The target is a helix-turn-helix conjugative transposon-like domain-containing protein from Clostridium, possibly just one domain of it. The site is a mostly helical surface of aromatic and aliphatic side chains, along with a glutamate, a glutamine and an adjoining loop.

Target sequence: MLKSAKQELQRVVELAKKGDEKAKENIMLRFKPFVKLYVQAVSPVTRHENDLIKVGMLAVLNAIQSYDINKNNFVEYVEGLIKNSFKHAMEK

Starting binder, a nanobody (VHH): QVQLQESGGGLVQAGGSLRLSCAASGNTSGINLNGWYRQAPGKEREFVAGIAGSRTNYADSVKGRFTISRDNAKNTVYLQMNSLKPEDTAVYYCAAYSGDEVRLYWGQGTQVTVSS

A model of the two together, with the target as the first chain:
């Protein structure tokens, strides 16, 4: 079950790395609920929610390009980048 | 697959307290982010509280009155609600994000009614 879903996600990531726009959109849509919930869980100011969501979604796009399948699984990698992007953004 | 079951809702007088629970079952090992939301009649669902690891956050309207916590051994998230006001009347929903599935799960909701 979980292995099948991970294999499917990895295939979509490979397409996205090659420039497939539908694959990029698929990945962005999969992670948007996480980004939104994480912003709400860690942000002290709700009026900046949309800006922080944009920061997190840019981190997803960056993760697609920088992901190395030999080092980490994609989900752990992208979640780490999202969390780090919020740390940086909230320091301002 | 994850199933979420809220409990602990009910009728309480203003100034009172309730503790909501959200028990997760099924394939729960990947849950790394939890939250509580509420929806009052005629209003949109709004964020109440969230927990990610040791970090917690609250909507301004509940800060100082509500506390979110998580018992990892029981796969259960709690919302302690103190100093309740009629404005807290809503259906409360728990949410859980599974990183393993890249999927957000919702409970069915529990009614909280605060009478004056």
């Amino acid at each position: 079950m979980l292995k099948s879903a991970k294999q499917e996600l990895q295939r979509v990531v490979e397409l996205a790395k090659k420039g497939d726009e539908k694959a990029k959109e698929n990945i962005m849509l999969r992670f948007k609920p996480f980004v939104k919930l994480y912003v709400q869980a860690v942000s002290p100011v709700t009026r900046h929610e949309n800006d922080l969501i944009k920061v997190g979604m840019l981190a997803v796009l960056n993760a697609i390009q920088s992901y190395d399948i030999n080092k980490n699984n994609f989900v752990e990698y992208v979640e780490g980048l999202i969390k780090n992007s919020f740390k940086h953004a909230m320091e301002k | 697959q994850v199933q979420l079951q809220e409990s602990g809702g009910g009728l309480v007088q203003a100034g009172g307290s309730l503790r909501l629970s959200c028990a997760a079952s099924g394939n729960t090992s990947g849950i790394n982010l939890n939250g509580w939301y509420r929806q009052a009649p005629g209003k949109e669902r709004e964020f109440v509280a969230g927990i990610a690891g040791s970090r917690t956050n609250y909507a301004d309207s509940v800060k100082g009155r509500f506390t979110i916590s998580r018992d990892n051994a029981k796969n259960t998230v709690y919302l302690q609600m103190n100093s309740l006001k009629p404005e807290d009347t809503a259906v409360y929903y728990c949410a859980a994000y599974s990183g393993d599935e890249v999927r957000l799960y919702w409970g069915q909701g529990t009614q909280v009614t605060v009478s004056s």

Numbering runs sequentially along each chain, without an antibody numbering scheme. All structures and binding effects here came from computation, not from experiment. Each step was made on the best design up to that point, which I call the parent sequence.

## Step 1: L33A

With L33A in place, predicted binding fell. In the parent sequence, Leu33 of CDR1 lay against the target's Phe34, Leu37 and Tyr38, whereas the alanine variant could not be placed reliably on the target. A lone methyl group was probably too little to cover this hydrophobic patch, and the starting design was kept.

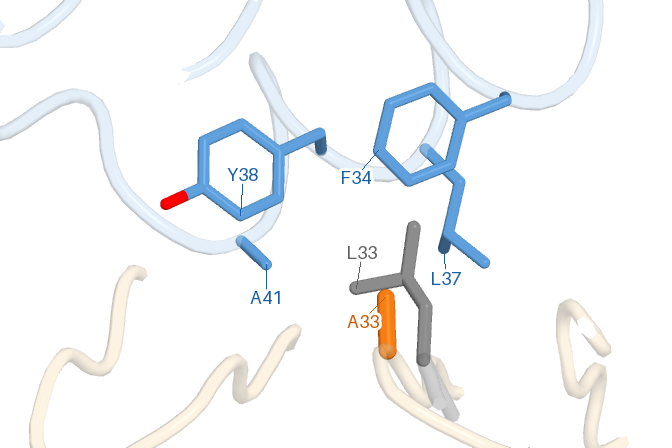
L33A beside Phe34, Leu37 and Tyr38, with the old side chain in gray, the new one in orange and the target's residues in blue. Here and below, any dashes link polar atoms that lie close in one sampled model; the description keeps to bonds found in a majority of the models.

## Step 2: A52G+E101Q

Introducing A52G+E101Q gave a decline in predicted binding. Ala52 in CDR2 had rested on the target's Tyr38, while Glu101 in CDR3 had no stable partner. The variant had no dependable binding geometry. Glycine removes the contacting methyl and loosens the backbone, which makes it the likelier cause, but neither substitution was tried alone.

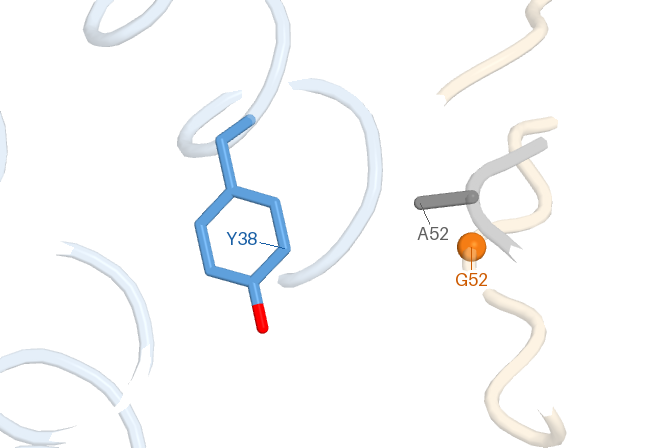
A52G next to the target's Tyr38.

## Step 3: L33V+G99S

In the modelled complex, the L33V+G99S variant bound far more favorably than the parent sequence. Val33, though shorter than leucine, still reached the target's Phe34, Leu37 and Tyr38. In CDR3, Gly99 had only grazed the target's Val75 and Glu79, but Ser99 formed a hydrogen bond to Glu79.

A hydroxyl is a good donor for a carboxylate, so the pair plausibly added a polar contact without giving up the hydrophobic one. Both substitutions were carried forward.

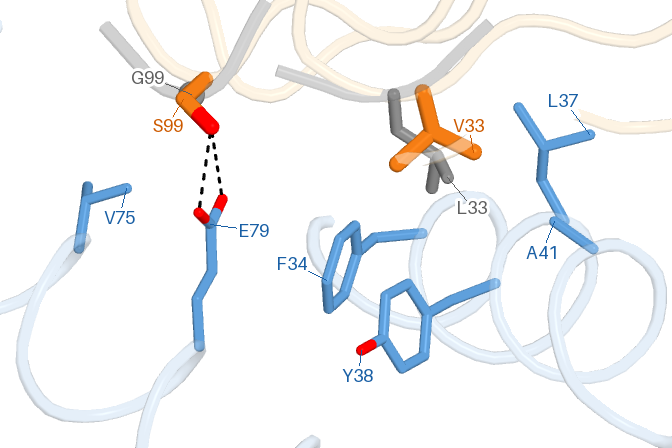
L33V and G99S with the target's Phe34, Leu37, Tyr38, Val75 and Glu79.

## Step 4: S99A

With S99A, computed binding dropped. Alanine lost the hydrogen bond to the target's Glu79 and made only glancing contact with that residue and Val75. Since serine and alanine differ only by the hydroxyl, this suggests that the group was useful in this parent sequence. Ser99 stayed.

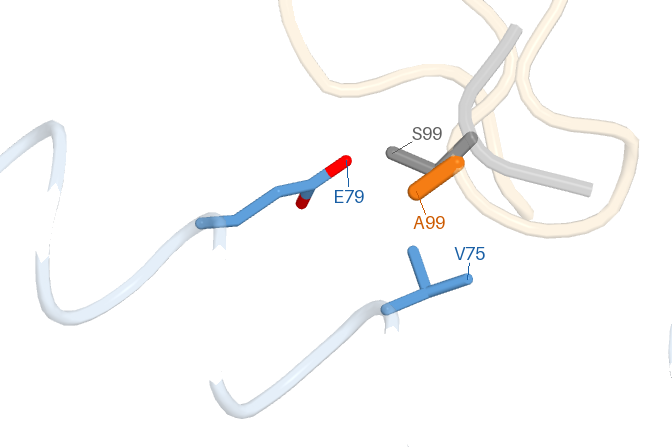
S99A near the target's Val75 and Glu79.

## Step 5: V102F+L104I

Making V102F+L104I brought a steep decline in predicted binding. Both positions are in CDR3, where Val102 had nestled among the target's Arg30, Phe31 and Val75, and Leu104 had leaned on its Pro33. No trustworthy complex emerged for the variant. A phenyl ring may have been too large for valine's space, or the branch close to isoleucine's backbone may have spoiled the fit against proline.

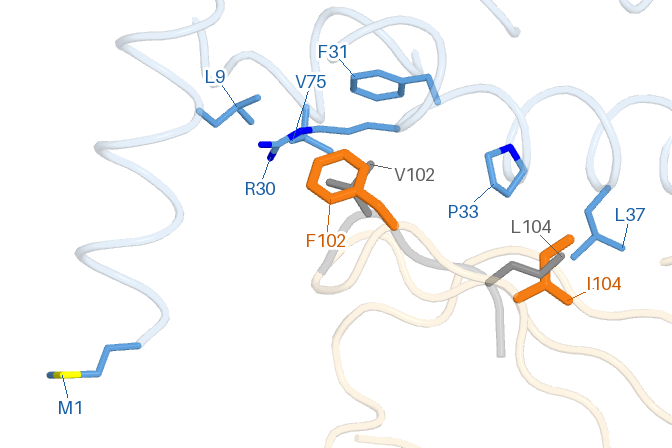
V102F and L104I among target residues including Arg30, Phe31, Pro33 and Val75.

## Step 6: T56V+N57I

The T56V+N57I variant was predicted to bind much less favorably than the parent sequence. In CDR2, Thr56 had hardly touched the target's Ala41, but Asn57 had sat against it while hydrogen bonding to the backbone of Gln40 and Ser43. The variant's placement was uncertain. An isoleucine side chain cannot make those bonds, which is a likely explanation, although Val56 could have contributed.

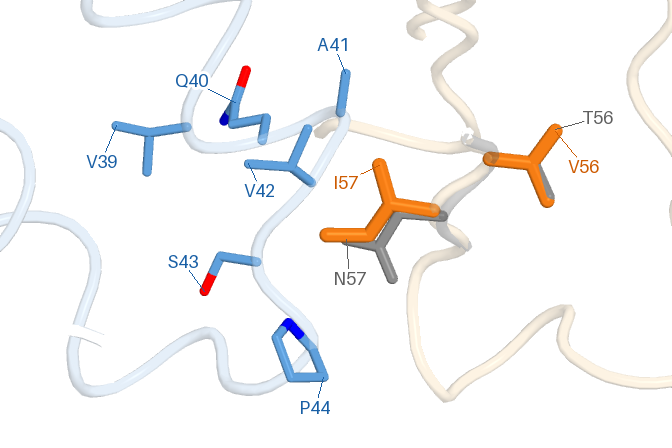
T56V and N57I, overlaid on the earlier design's pose, along the target's Val39 to Pro44.

## Step 7: G50R+L104D

With G50R+L104D in place, predicted binding fell sharply. Gly50 in CDR2 had just brushed the target's Ala41, and Leu104 had covered its Pro33. The variant found no convincing orientation. Arginine may have crowded the interface, while aspartate put a charge where a nonpolar contact had been, and either could account for the loss.

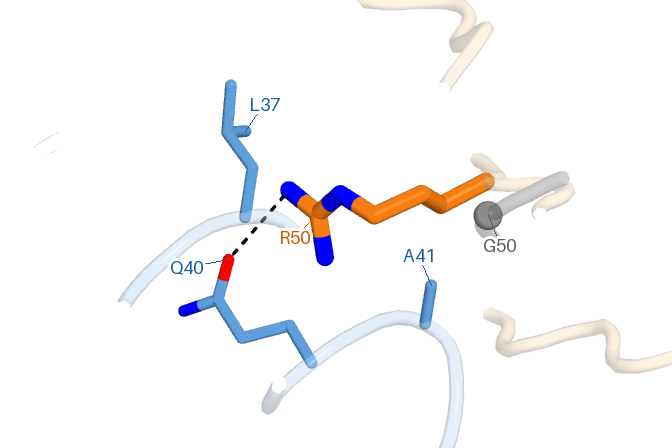
G50R with the target's Leu37, Gln40 and Ala41.

## Step 8: V33T+D100N

Introducing V33T+D100N produced an improvement in predicted binding. Thr33, similar to valine in shape but more polar, kept the contacts with the target's Leu37 and Tyr38 and lost the one with Phe34. In CDR3, residue 100 traded a faint contact with the target's Met1 for an equally faint one with Lys6. The binder's Ser99 also lost its hydrogen bond to the target's Glu79.

These contacts do not explain the gain, and neither substitution can be credited alone. Both joined the parent sequence.

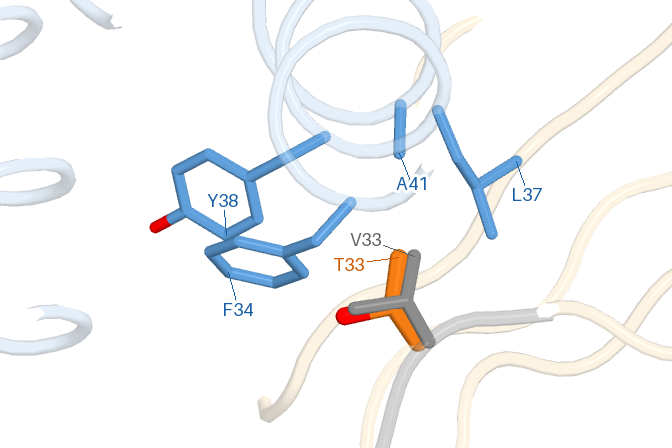
V33T beside the target's Phe34, Leu37, Tyr38 and Ala41.

## Step 9: R55V

In the modelled complex, the R55V variant bound about as favorably as the parent sequence. Arg55 in CDR2 had lain against the target's Val42 and hydrogen bonded to its backbone. Valine kept only the nonpolar contact, suggesting that the bond and the charge added little overall. With nothing gained, Arg55 was retained.

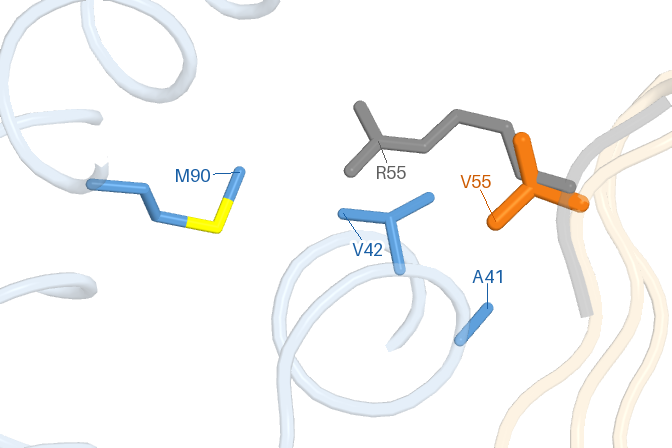
R55V near the target's Ala41, Val42 and Met90.

## Step 10: I51V+L104F

Once I51V+L104F was in place, computed binding dropped a long way. Ile51 in CDR2 had made only marginal contact with the target's Ala41, whereas Leu104 had pressed on its Pro33. The variant's structure was too uncertain to read new contacts from. A rigid ring may fit that proline less well than leucine does, though trimming Ile51 could also have unsettled CDR2.

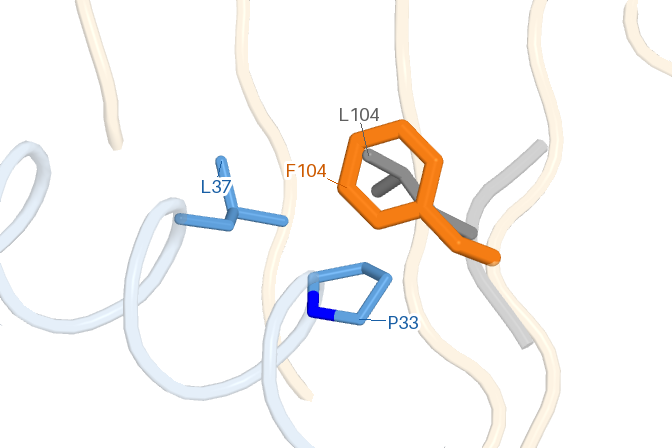
L104F next to the target's Pro33 and Leu37.

## Step 11: G35R+L104Y

The pair G35R+L104Y led to a large decline in predicted binding. Gly35 in CDR1 had skimmed the target's Leu37, and Leu104 had again been on its Pro33. No reliable arrangement was found for the variant. Both substitutions add bulk and polarity near nonpolar target residues, so crowding at either position is plausible.

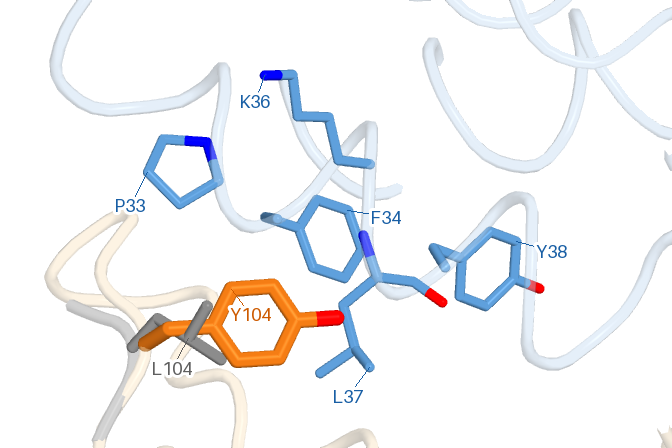
L104Y, superimposed on the earlier design's pose, with target residues including Pro33, Lys36 and Leu37.

## Step 12: Y97R

The Y97R variant was computed to bind far less favorably than the parent sequence. Tyr97 in CDR3 had contacted the target's Phe34 and Glu79 and hydrogen bonded to the latter. Arginine could in principle pair with that glutamate, yet the variant had no well-defined position on the target. A flexible, charged chain apparently could not replace the aromatic ring.

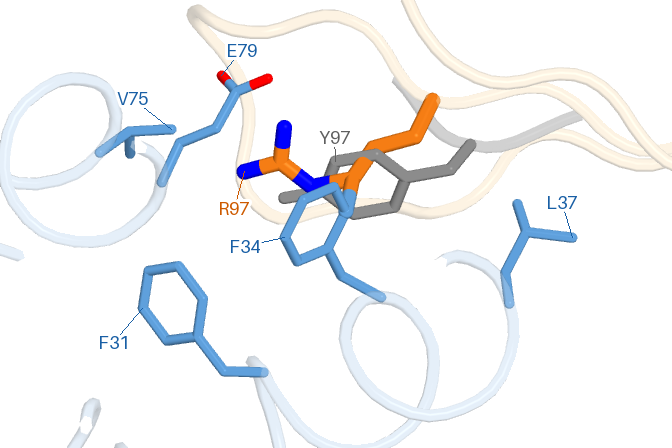
Y97R among the target's Phe31, Phe34, Leu37, Val75 and Glu79.

## Step 13: Y97F+S99G

With Y97F+S99G, predicted binding fell steeply. Phe97 still met the target's Phe34 but lost both the contact and the hydrogen bond with Glu79. Ser99 had lightly touched the target's Val75 and Glu79, while Gly99 grazed only Val75. Elsewhere, the binder's Arg55 lost its bond to the backbone of the target's Val42.

The pair removed both hydroxyls near the glutamate, which suggests that a ring is not enough without a donor in this region.

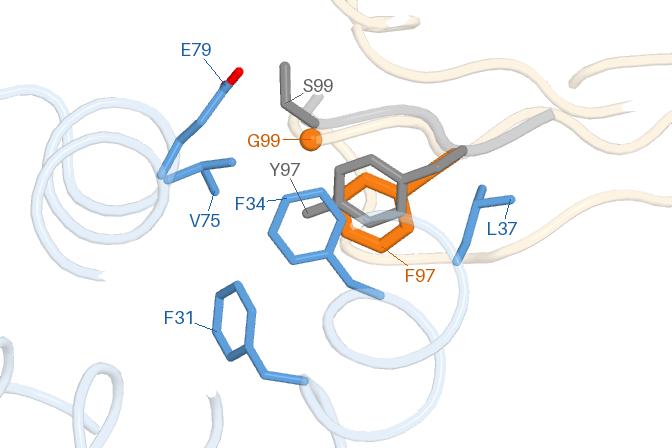
Y97F and S99G with the target's Phe31, Phe34, Val75 and Glu79.

## Step 14: N57L+Y97S

Introducing N57L+Y97S caused a major decline in predicted binding. Asn57 had hydrogen bonded along the target's backbone at Gln40, Ala41 and Ser43, and Tyr97 had linked its Phe34 and Glu79. The variant gave no credible complex. Leucine lacks the side-chain amide and serine lacks tyrosine's ring and reach, so both regions may have suffered.

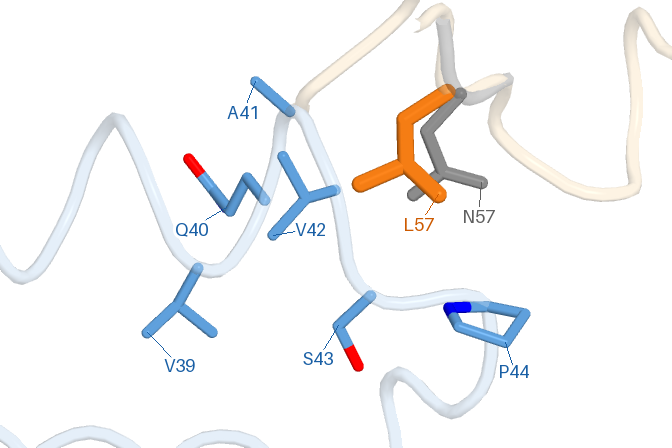
N57L, laid onto the earlier design's pose, beside the target's Val39 to Pro44.

## Step 15: Y97W

In the modelled complex, the Y97W variant bound much more favorably than the parent sequence. Trp97 kept tyrosine's contact with the target's Phe34 and its hydrogen bond to Glu79, and now rested against Phe31 instead of the glutamate. The binder's Ser99 regained its bond to Glu79, while Asn32 in CDR1 lost its own.

The indole offers a broader aromatic face together with an NH donor, a combination that arginine, phenylalanine and serine all lack. That probably explains the gain, and Trp97 was carried forward.

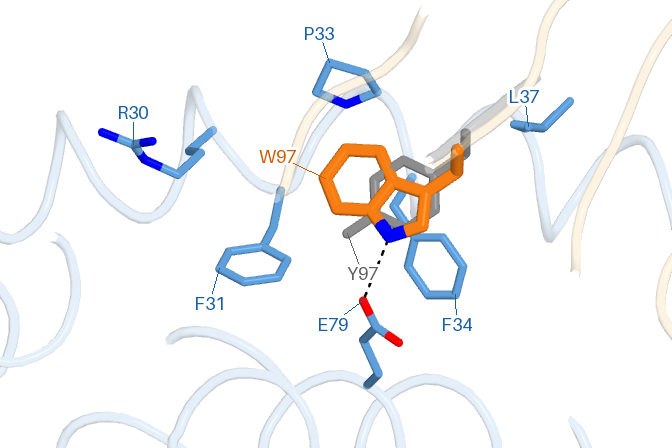
Y97W among target residues including Phe31, Phe34 and Glu79.

## Step 16: N57D

With N57D in place, predicted binding weakened. Asp57 still sat on the target's Ala41, with a hydrogen bond between their backbones, but the bonds to the backbone of Gln40 and Ser43 were gone. Aspartate has nearly the shape of asparagine but is charged and has no side-chain donor, so the amide itself seems to matter. Asn57 stayed.

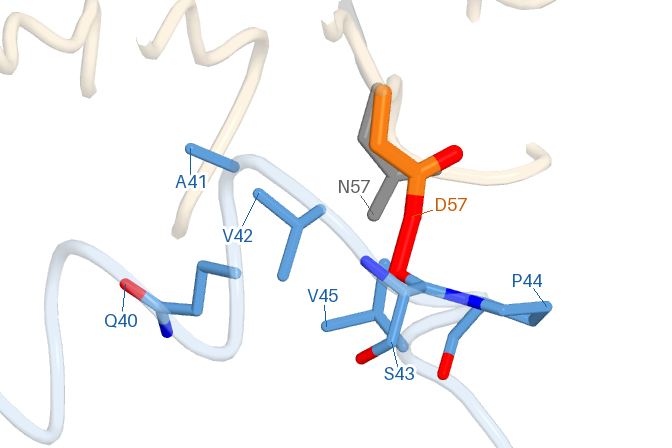
N57D along the target's Gln40 to Val45.

## The best design and what the predictions favor

The best design came from step 15. It carried L33T+Y97W+G99S+D100N relative to the start and was predicted to bind far better, with a confidently modelled interface.

Final sequence: QVQLQESGGGLVQAGGSLRLSCAASGNTSGINTNGWYRQAPGKEREFVAGIAGSRTNYADSVKGRFTISRDNAKNTVYLQMNSLKPEDTAVYYCAAWSSNEVRLYWGQGTQVTVSS

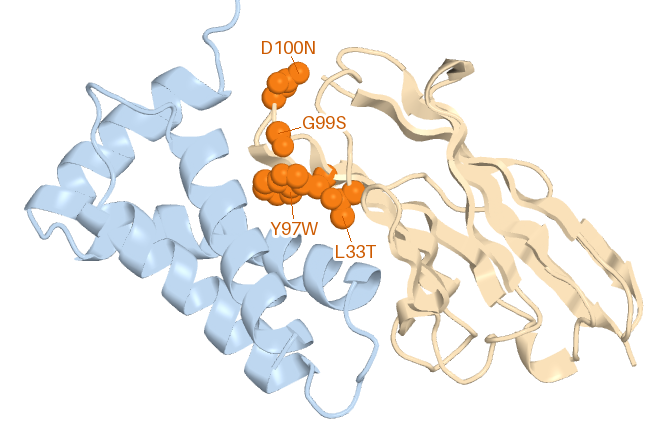
The whole final complex, with the target in pale blue, the binder in pale orange and the side chains that differ from the start as orange spheres.

The predictions favor a large aromatic with a hydrogen bond donor at binder position 97, where tryptophan reached the target's Phe31, Phe34 and Glu79. They also favor serine at 99 as another donor to that glutamate, and asparagine at 57 for the target's backbone at Gln40 and Ser43. Position 33 suited a compact branched side chain against the target's Leu37 and Tyr38, although valine and threonine each arrived with a second substitution.

Around these, the best design kept Ala52, Val102 and Leu104 as modest nonpolar contacts, along with the untested framework residues Tyr37 and Phe47 on the target's Gln40. Binder position 55 accepted either arginine or valine.

The predictions argue against alanine at 33 or 99, arginine at 97 and giving up the amide at 57. Variants with arginine at 35 or 50, phenylalanine at 102 or a replacement for Leu104 all fared much worse, but those substitutions came in pairs, so treat each as a suspect to avoid until it has been tested alone.